Designing a minibinder against a putative bacterial transcriptional regulator

A phenylalanine on a short strand is the most distinctive residue of this site on the target, a putative transcriptional regulator from bacteria. A small loop lies beside it, and neighbouring helices supply a mixture of nonpolar, polar and charged side chains.

Target sequence: MTVNTRMVKPSLERGPGPQTEGYVISEAARLCGLSVHQIRTYLDMRLVYACSTTQAGFRLFDDSCLERLKLICSCREAGLGLPEITEFIQALDSGDERQCRAVERQIQHTIGVKRAALNRCTQALTKAAHGVKLSALKGP

Starting minibinder, 91 residues long: GPITRQDLIDMFRNLSRDPEGFEEAMRLVDEERFEEAFRILERIIRRVPMSDRERRRLLRILRQIGRDEFLFLDAMDVLWDAYREARRRRQ

In the starting model, the binder's fifth helix ran across the site, meeting target residues that included Ser26, Phe58 and Arg59. Its first helix approached the target loop at Gln55 and Ala56, and its second faced the target's His37 and Arg40. All structures and outcomes here were computed, with a predicted interface deciding each verdict and nothing measured in the laboratory. Each design made one swap in the best design so far.

1. Asp74Trp replaced an aspartate in the binder's fifth helix that lay against the target's Val24 and Phe58 and hydrogen-bonded to both the backbone and side chain of Ser26. Predicted affinity decreased sharply. The binder could no longer be placed reliably, probably because tryptophan cannot accept those hydrogen bonds and needs far more room.

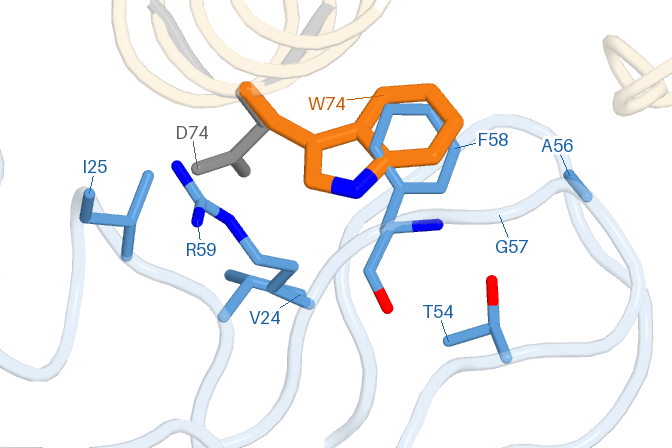
Asp74Trp laid onto the earlier pose, with the old side chain gray, the new one orange and target residues, including Val24, Phe58 and Arg59, blue. Each close-up shows one of several predicted models, with close polar atoms joined by dashes; some don't hold up in repeat predictions, and the text doesn't count them.

2. Gly66Ala added a methyl group in the binder's fourth helix, at a position with no lasting target contact. Predicted affinity increased, and the swap was kept. Alanine made no regular contact either, but the binder settled differently on the target. Contacts at this position do not explain the gain, though alanine may have steadied the helix.

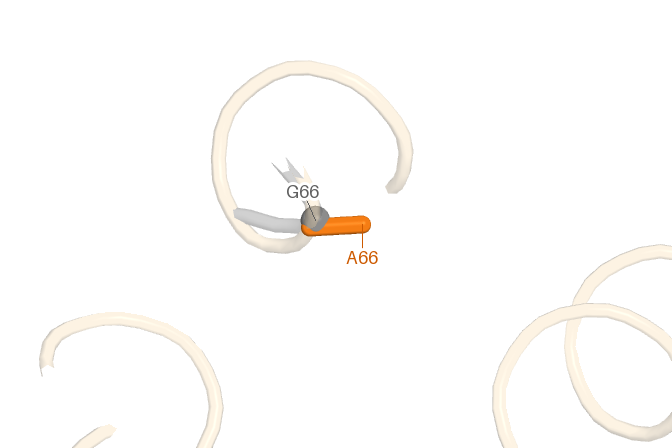
Gly66Ala, with the old binder laid onto the new pose and no target residue near enough to draw.

3. Phe70Gly removed a ring in the binder's fifth helix that rested on the target's Ser26. This increased predicted affinity and was carried forward alongside Ala66. The backbone of Gly70 hydrogen-bonded to Ser26, recovering an interaction seen in the starting design. Losing the bulky ring may have let the main chain approach more comfortably.

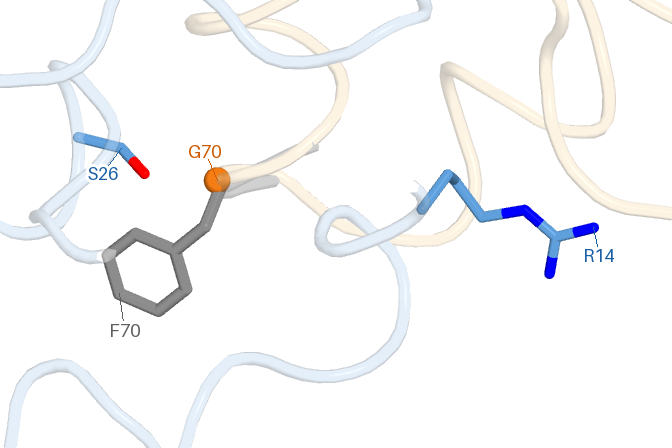
Phe70Gly beside the target's Arg14 and Ser26.

4. Asp77Gln put a neutral amide in the binder's fifth helix, where aspartate had touched the target's Ile25 and formed a salt bridge with Arg59. The result was a large decrease in predicted affinity. No dependable binding arrangement emerged. Glutamine is longer and uncharged, which suggests that polarity alone could not substitute for a short acid facing the arginine.

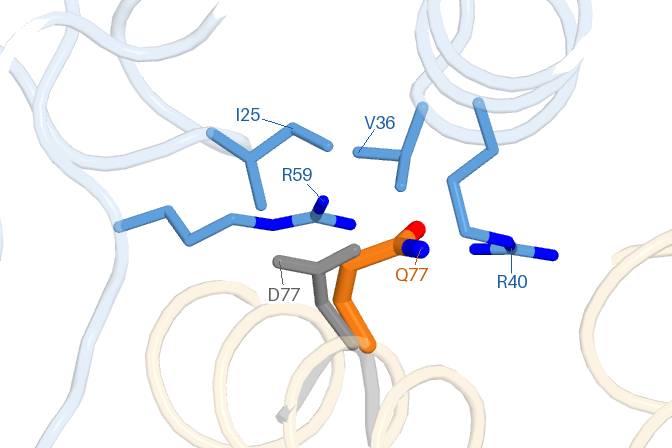
Asp77Gln laid onto the earlier pose, near the target's Ile25, Val36, Arg40 and Arg59.

5. Met26Gln changed a residue in the binder's second helix that only grazed the target's Arg40. Predicted affinity was essentially unchanged, and methionine stayed. Glutamine made similarly faint contact, so this position probably lay too near the edge for the added polarity to matter.

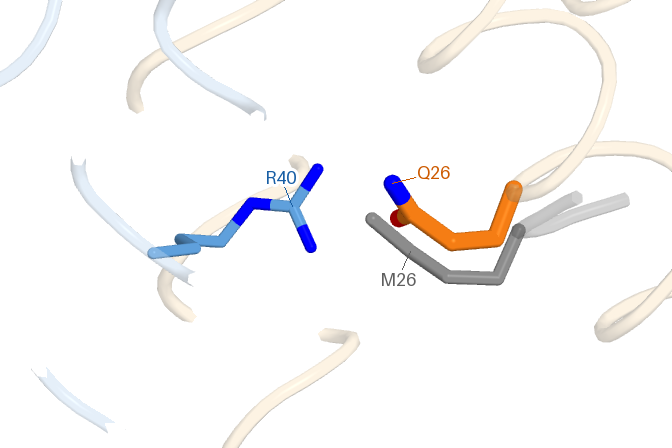
Met26Gln near the target's Arg40.

6. Arg5Ser shortened a side chain in the binder's first helix that leaned on the target's Ala56. Predicted affinity decreased. Serine still reached Ala56, but the binder moved, and its Val78 now met the target's Gly57. Either the lost length or the lost charge could have been responsible, and this swap alone could not separate them.

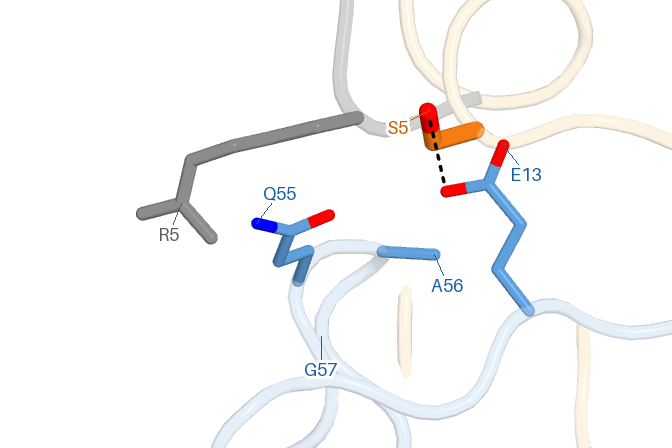
Arg5Ser with the target's Glu13, Gln55, Ala56 and Gly57.

7. Ala75His introduced a ring into the binder's fifth helix, where alanine had just brushed the target's Phe58. There was no appreciable change in predicted affinity, so the swap was dropped. Histidine did lie against Phe58, and binder Val78 reached target Gly57, but binder Arg84 also came near the like-charged target Arg59. That repulsion may have offset the extra packing.

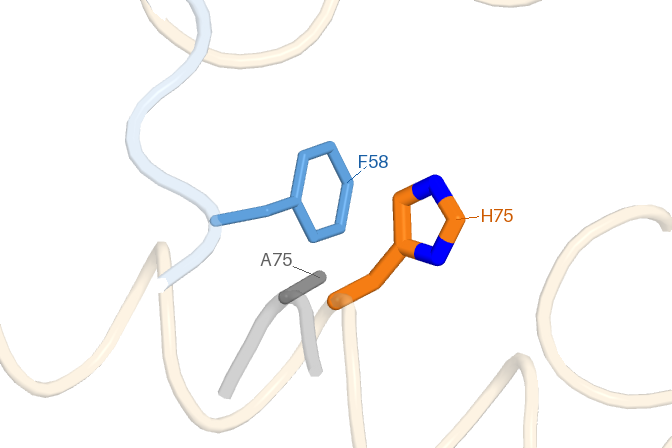
Ala75His beside the target's Phe58.

8. Leu73Ile moved the branch point of a side chain in the binder's fifth helix that sat against the target's Val36. Predicted affinity held level, and leucine was retained. Isoleucine touched both Ser26 and Val36 in a shifted pose. Binder Ile3 and Leu71 met target Glu13, with Ile3 adding a hydrogen bond between backbones, while binder Gly70 lost its bond to Ser26. The gains and the loss may have cancelled.

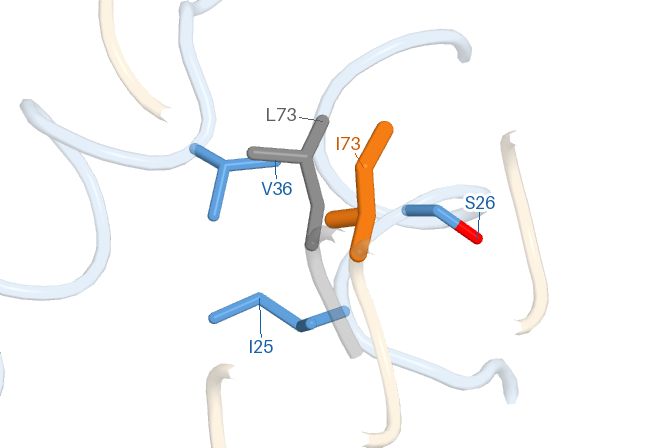
Leu73Ile with the target's Ile25, Ser26 and Val36.

9. Val78Lys placed a long, positive side chain in the binder's fifth helix, where valine had pressed against the target's Phe58. Predicted affinity fell steeply, and the model gave no trustworthy placement of the binder. A compact nonpolar group probably suited this spot, whereas lysine would have crowded it and risked burying a charge.

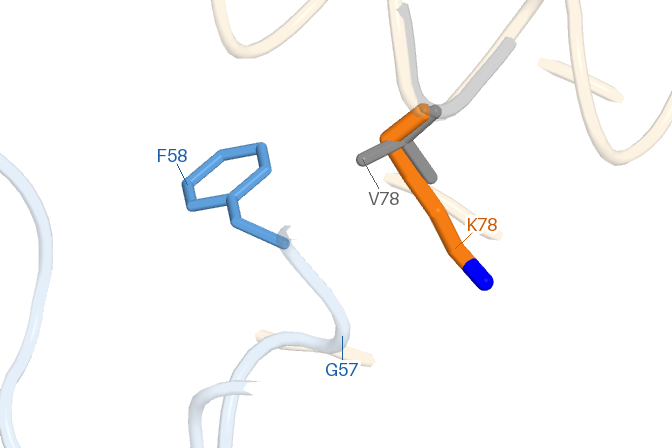
Val78Lys near the target's Gly57 and Phe58.

10. Leu8Lys exchanged a leucine in the binder's first helix that covered the target's Ala56 and Phe58. A decrease in predicted affinity followed. Lysine left Phe58 and scarcely reached Ala56. The binder also moved, its Arg5 losing Ala56 and its Val78 gaining target Gly57. The likely cost was the loss of nonpolar cover over this patch.

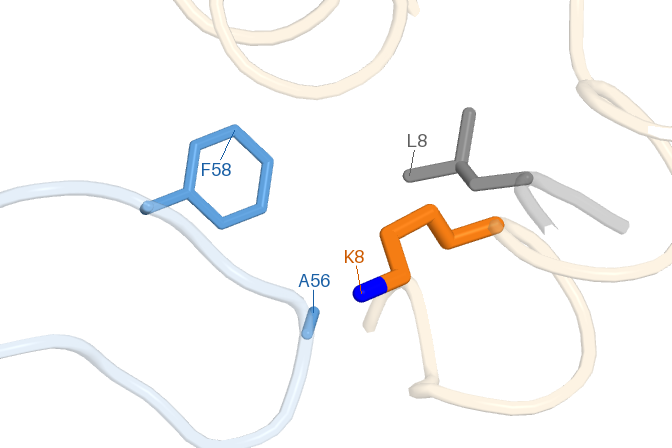
Leu8Lys beside the target's Ala56 and Phe58.

11. Arg5Leu gave the binder an uncharged side chain where arginine had rested on the target's Ala56. Predicted affinity stayed about the same, and arginine remained. Leucine kept the Ala56 contact despite a change in pose. Taken with the serine result, this suggested that position 5 needed enough hydrocarbon to lie against the loop, and that its charge was dispensable.

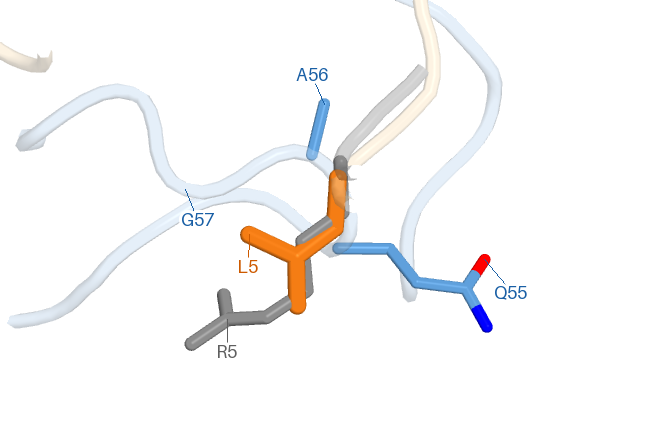
Arg5Leu with the target's Gln55, Ala56 and Gly57.

12. Asp30His altered an aspartate in the binder's second helix that touched and hydrogen-bonded to the target's His37 and formed a salt bridge with Arg40. The swap decreased predicted affinity. Histidine stayed against His37, but the hydrogen bond and salt bridge were gone, implying that the carboxylate had supplied much of this position's value.

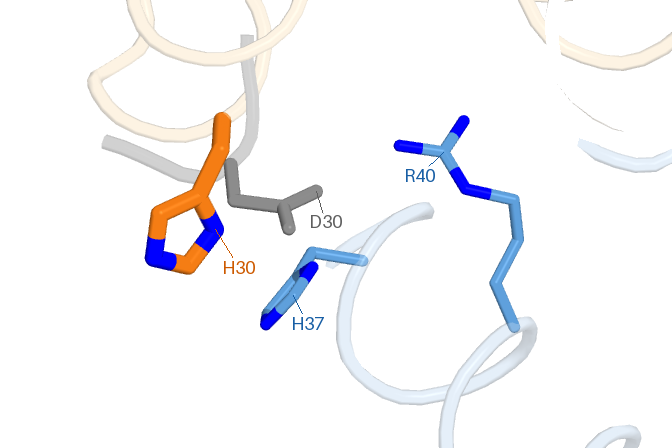
Asp30His facing the target's His37 and Arg40.

13. Leu8Phe brought an aromatic ring to the binder position where leucine lay over the target's Ala56 and Phe58. Predicted affinity increased, and Phe8 joined Ala66 and Gly70 in the best design so far. The ring kept both partners and probably covered them more fully. Binder Val78 also reached target Gly57, although that contact had appeared before in designs that brought no gain.

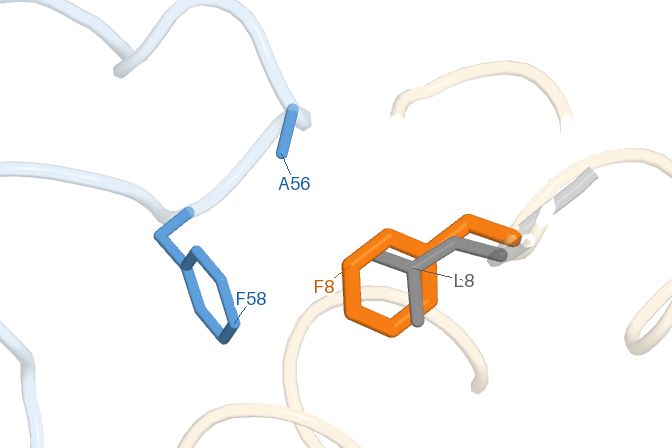
Leu8Phe beside the target's Ala56 and Phe58.

14. Gly70Pro put a rigid residue in the binder's fifth helix, where glycine by now only skimmed the target's Ser26. Predicted affinity hardly moved, so glycine was kept. Proline made glancing contact with the target's Arg14 and Ser26, while binder Leu73 lost its contact with Ser26. Since proline was tolerated, the earlier benefit of glycine probably owed more to small size than to flexibility.

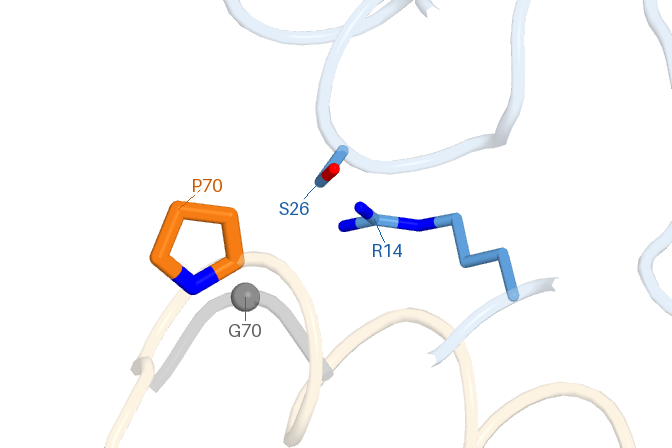
Gly70Pro near the target's Arg14 and Ser26.

15. Phe8Glu substituted an acid for the binder ring that covered the target's Ala56 and Phe58. The decrease in predicted affinity was large. Glutamate hardly reached either residue, and binder Asp81 stopped packing against target Arg59. New contacts from binder Ile3 and Leu71 to target Glu13 did not compensate. With both charges now disfavored at position 8, the patch appeared to need a nonpolar partner.

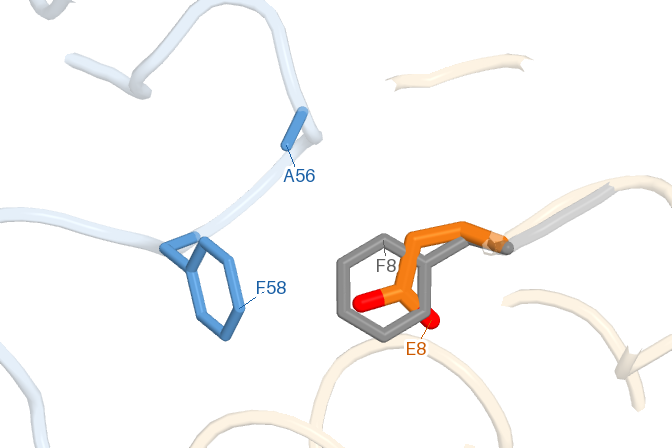
Phe8Glu near the target's Ala56 and Phe58, with the old binder laid onto the new pose.

16. Ile3Val trimmed a loop residue near the binder's amino terminus that had only marginal contact with the target's Ala56. This left predicted affinity much as it was, and the swap was not adopted. Valine was just as peripheral, so the missing carbon had presumably contributed little.

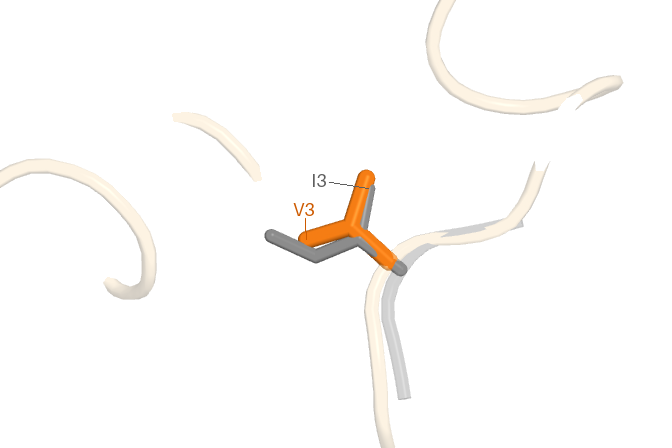
Ile3Val, with the old binder laid onto the new pose and no target residue close enough to show.

17. Asp77Tyr set a large aromatic side chain where the binder's aspartate had met the target's Ile25 and paired with Arg59. Predicted affinity decreased greatly. Tyrosine lay against the target's Val36 and Arg40 instead, and the binder shifted. Its Asp30 lost the polar links to target His37 and Arg40, its Leu73 left Ser26, and its Arg84 approached the positive Arg40. As with glutamine, losing the salt bridge was a likely cause, here perhaps compounded by bulk.

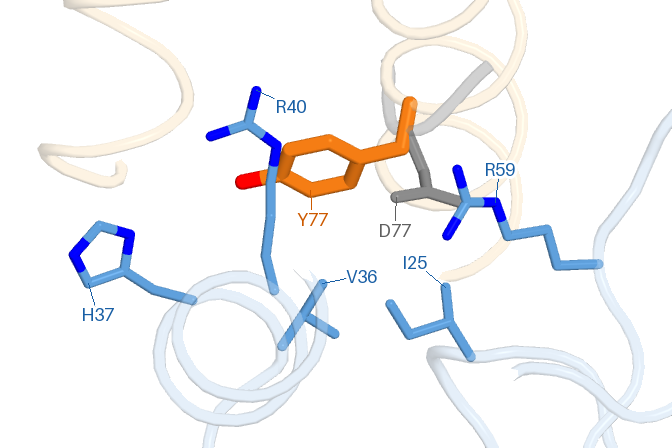
Asp77Tyr among the target's Ile25, Val36, His37, Arg40 and Arg59.

18. Asp30Tyr replaced the binder aspartate that hydrogen-bonded to the target's His37 and paired with Arg40. Predicted affinity went down. Tyrosine touched both residues but preserved neither polar interaction. Together with the histidine result, this suggested that contact from a ring could not replace an acid at this part of the target.

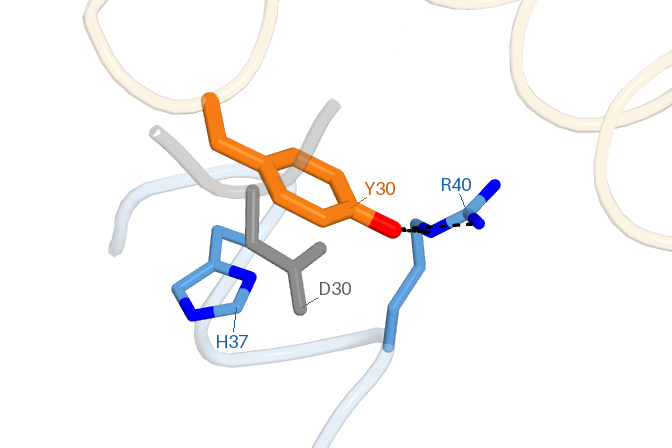
Asp30Tyr facing the target's His37 and Arg40.

The best design overall was design 13, carrying Leu8Phe/Gly66Ala/Phe70Gly. Its predicted affinity was far higher than that of the starting design, and its interface was modelled with confidence.

Final sequence: GPITRQDFIDMFRNLSRDPEGFEEAMRLVDEERFEEAFRILERIIRRVPMSDRERRRLLRILRQIARDEGLFLDAMDVLWDAYREARRRRQ

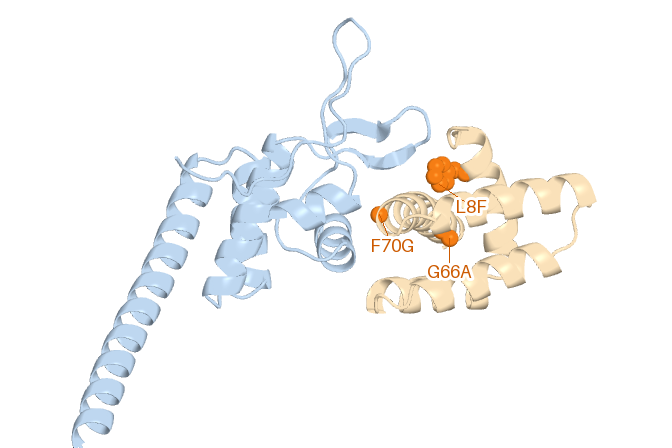
The whole final complex, with the target pale blue, the binder pale orange and the side chains that differ from the start shown as orange spheres.

For this target, the predictions favored nonpolar cover over Ala56, Gly57 and Phe58. On the binder, that meant a hydrophobic residue at position 8, where phenylalanine did better than leucine, a compact valine at 78, and a side chain with some hydrocarbon length, arginine or leucine, at 5. They also favored keeping the binder's short acids: Asp74 for the target's Ser26, Asp77 for Arg59, and Asp30 for His37 and Arg40. Binder Asp81 and Arg84 formed further salt bridges with target Arg59 and Asp44, respectively, though neither was tested by a swap.

Around this core, the predictions preferred a small residue at binder position 70 and alanine over glycine at 66, and were indifferent to the swaps tried at 3, 26, 73 and 75. They argued against either charge at position 8, lysine at 78, serine at 5, and trading the aspartates at 30, 74 or 77 for larger side chains that lack a negative charge.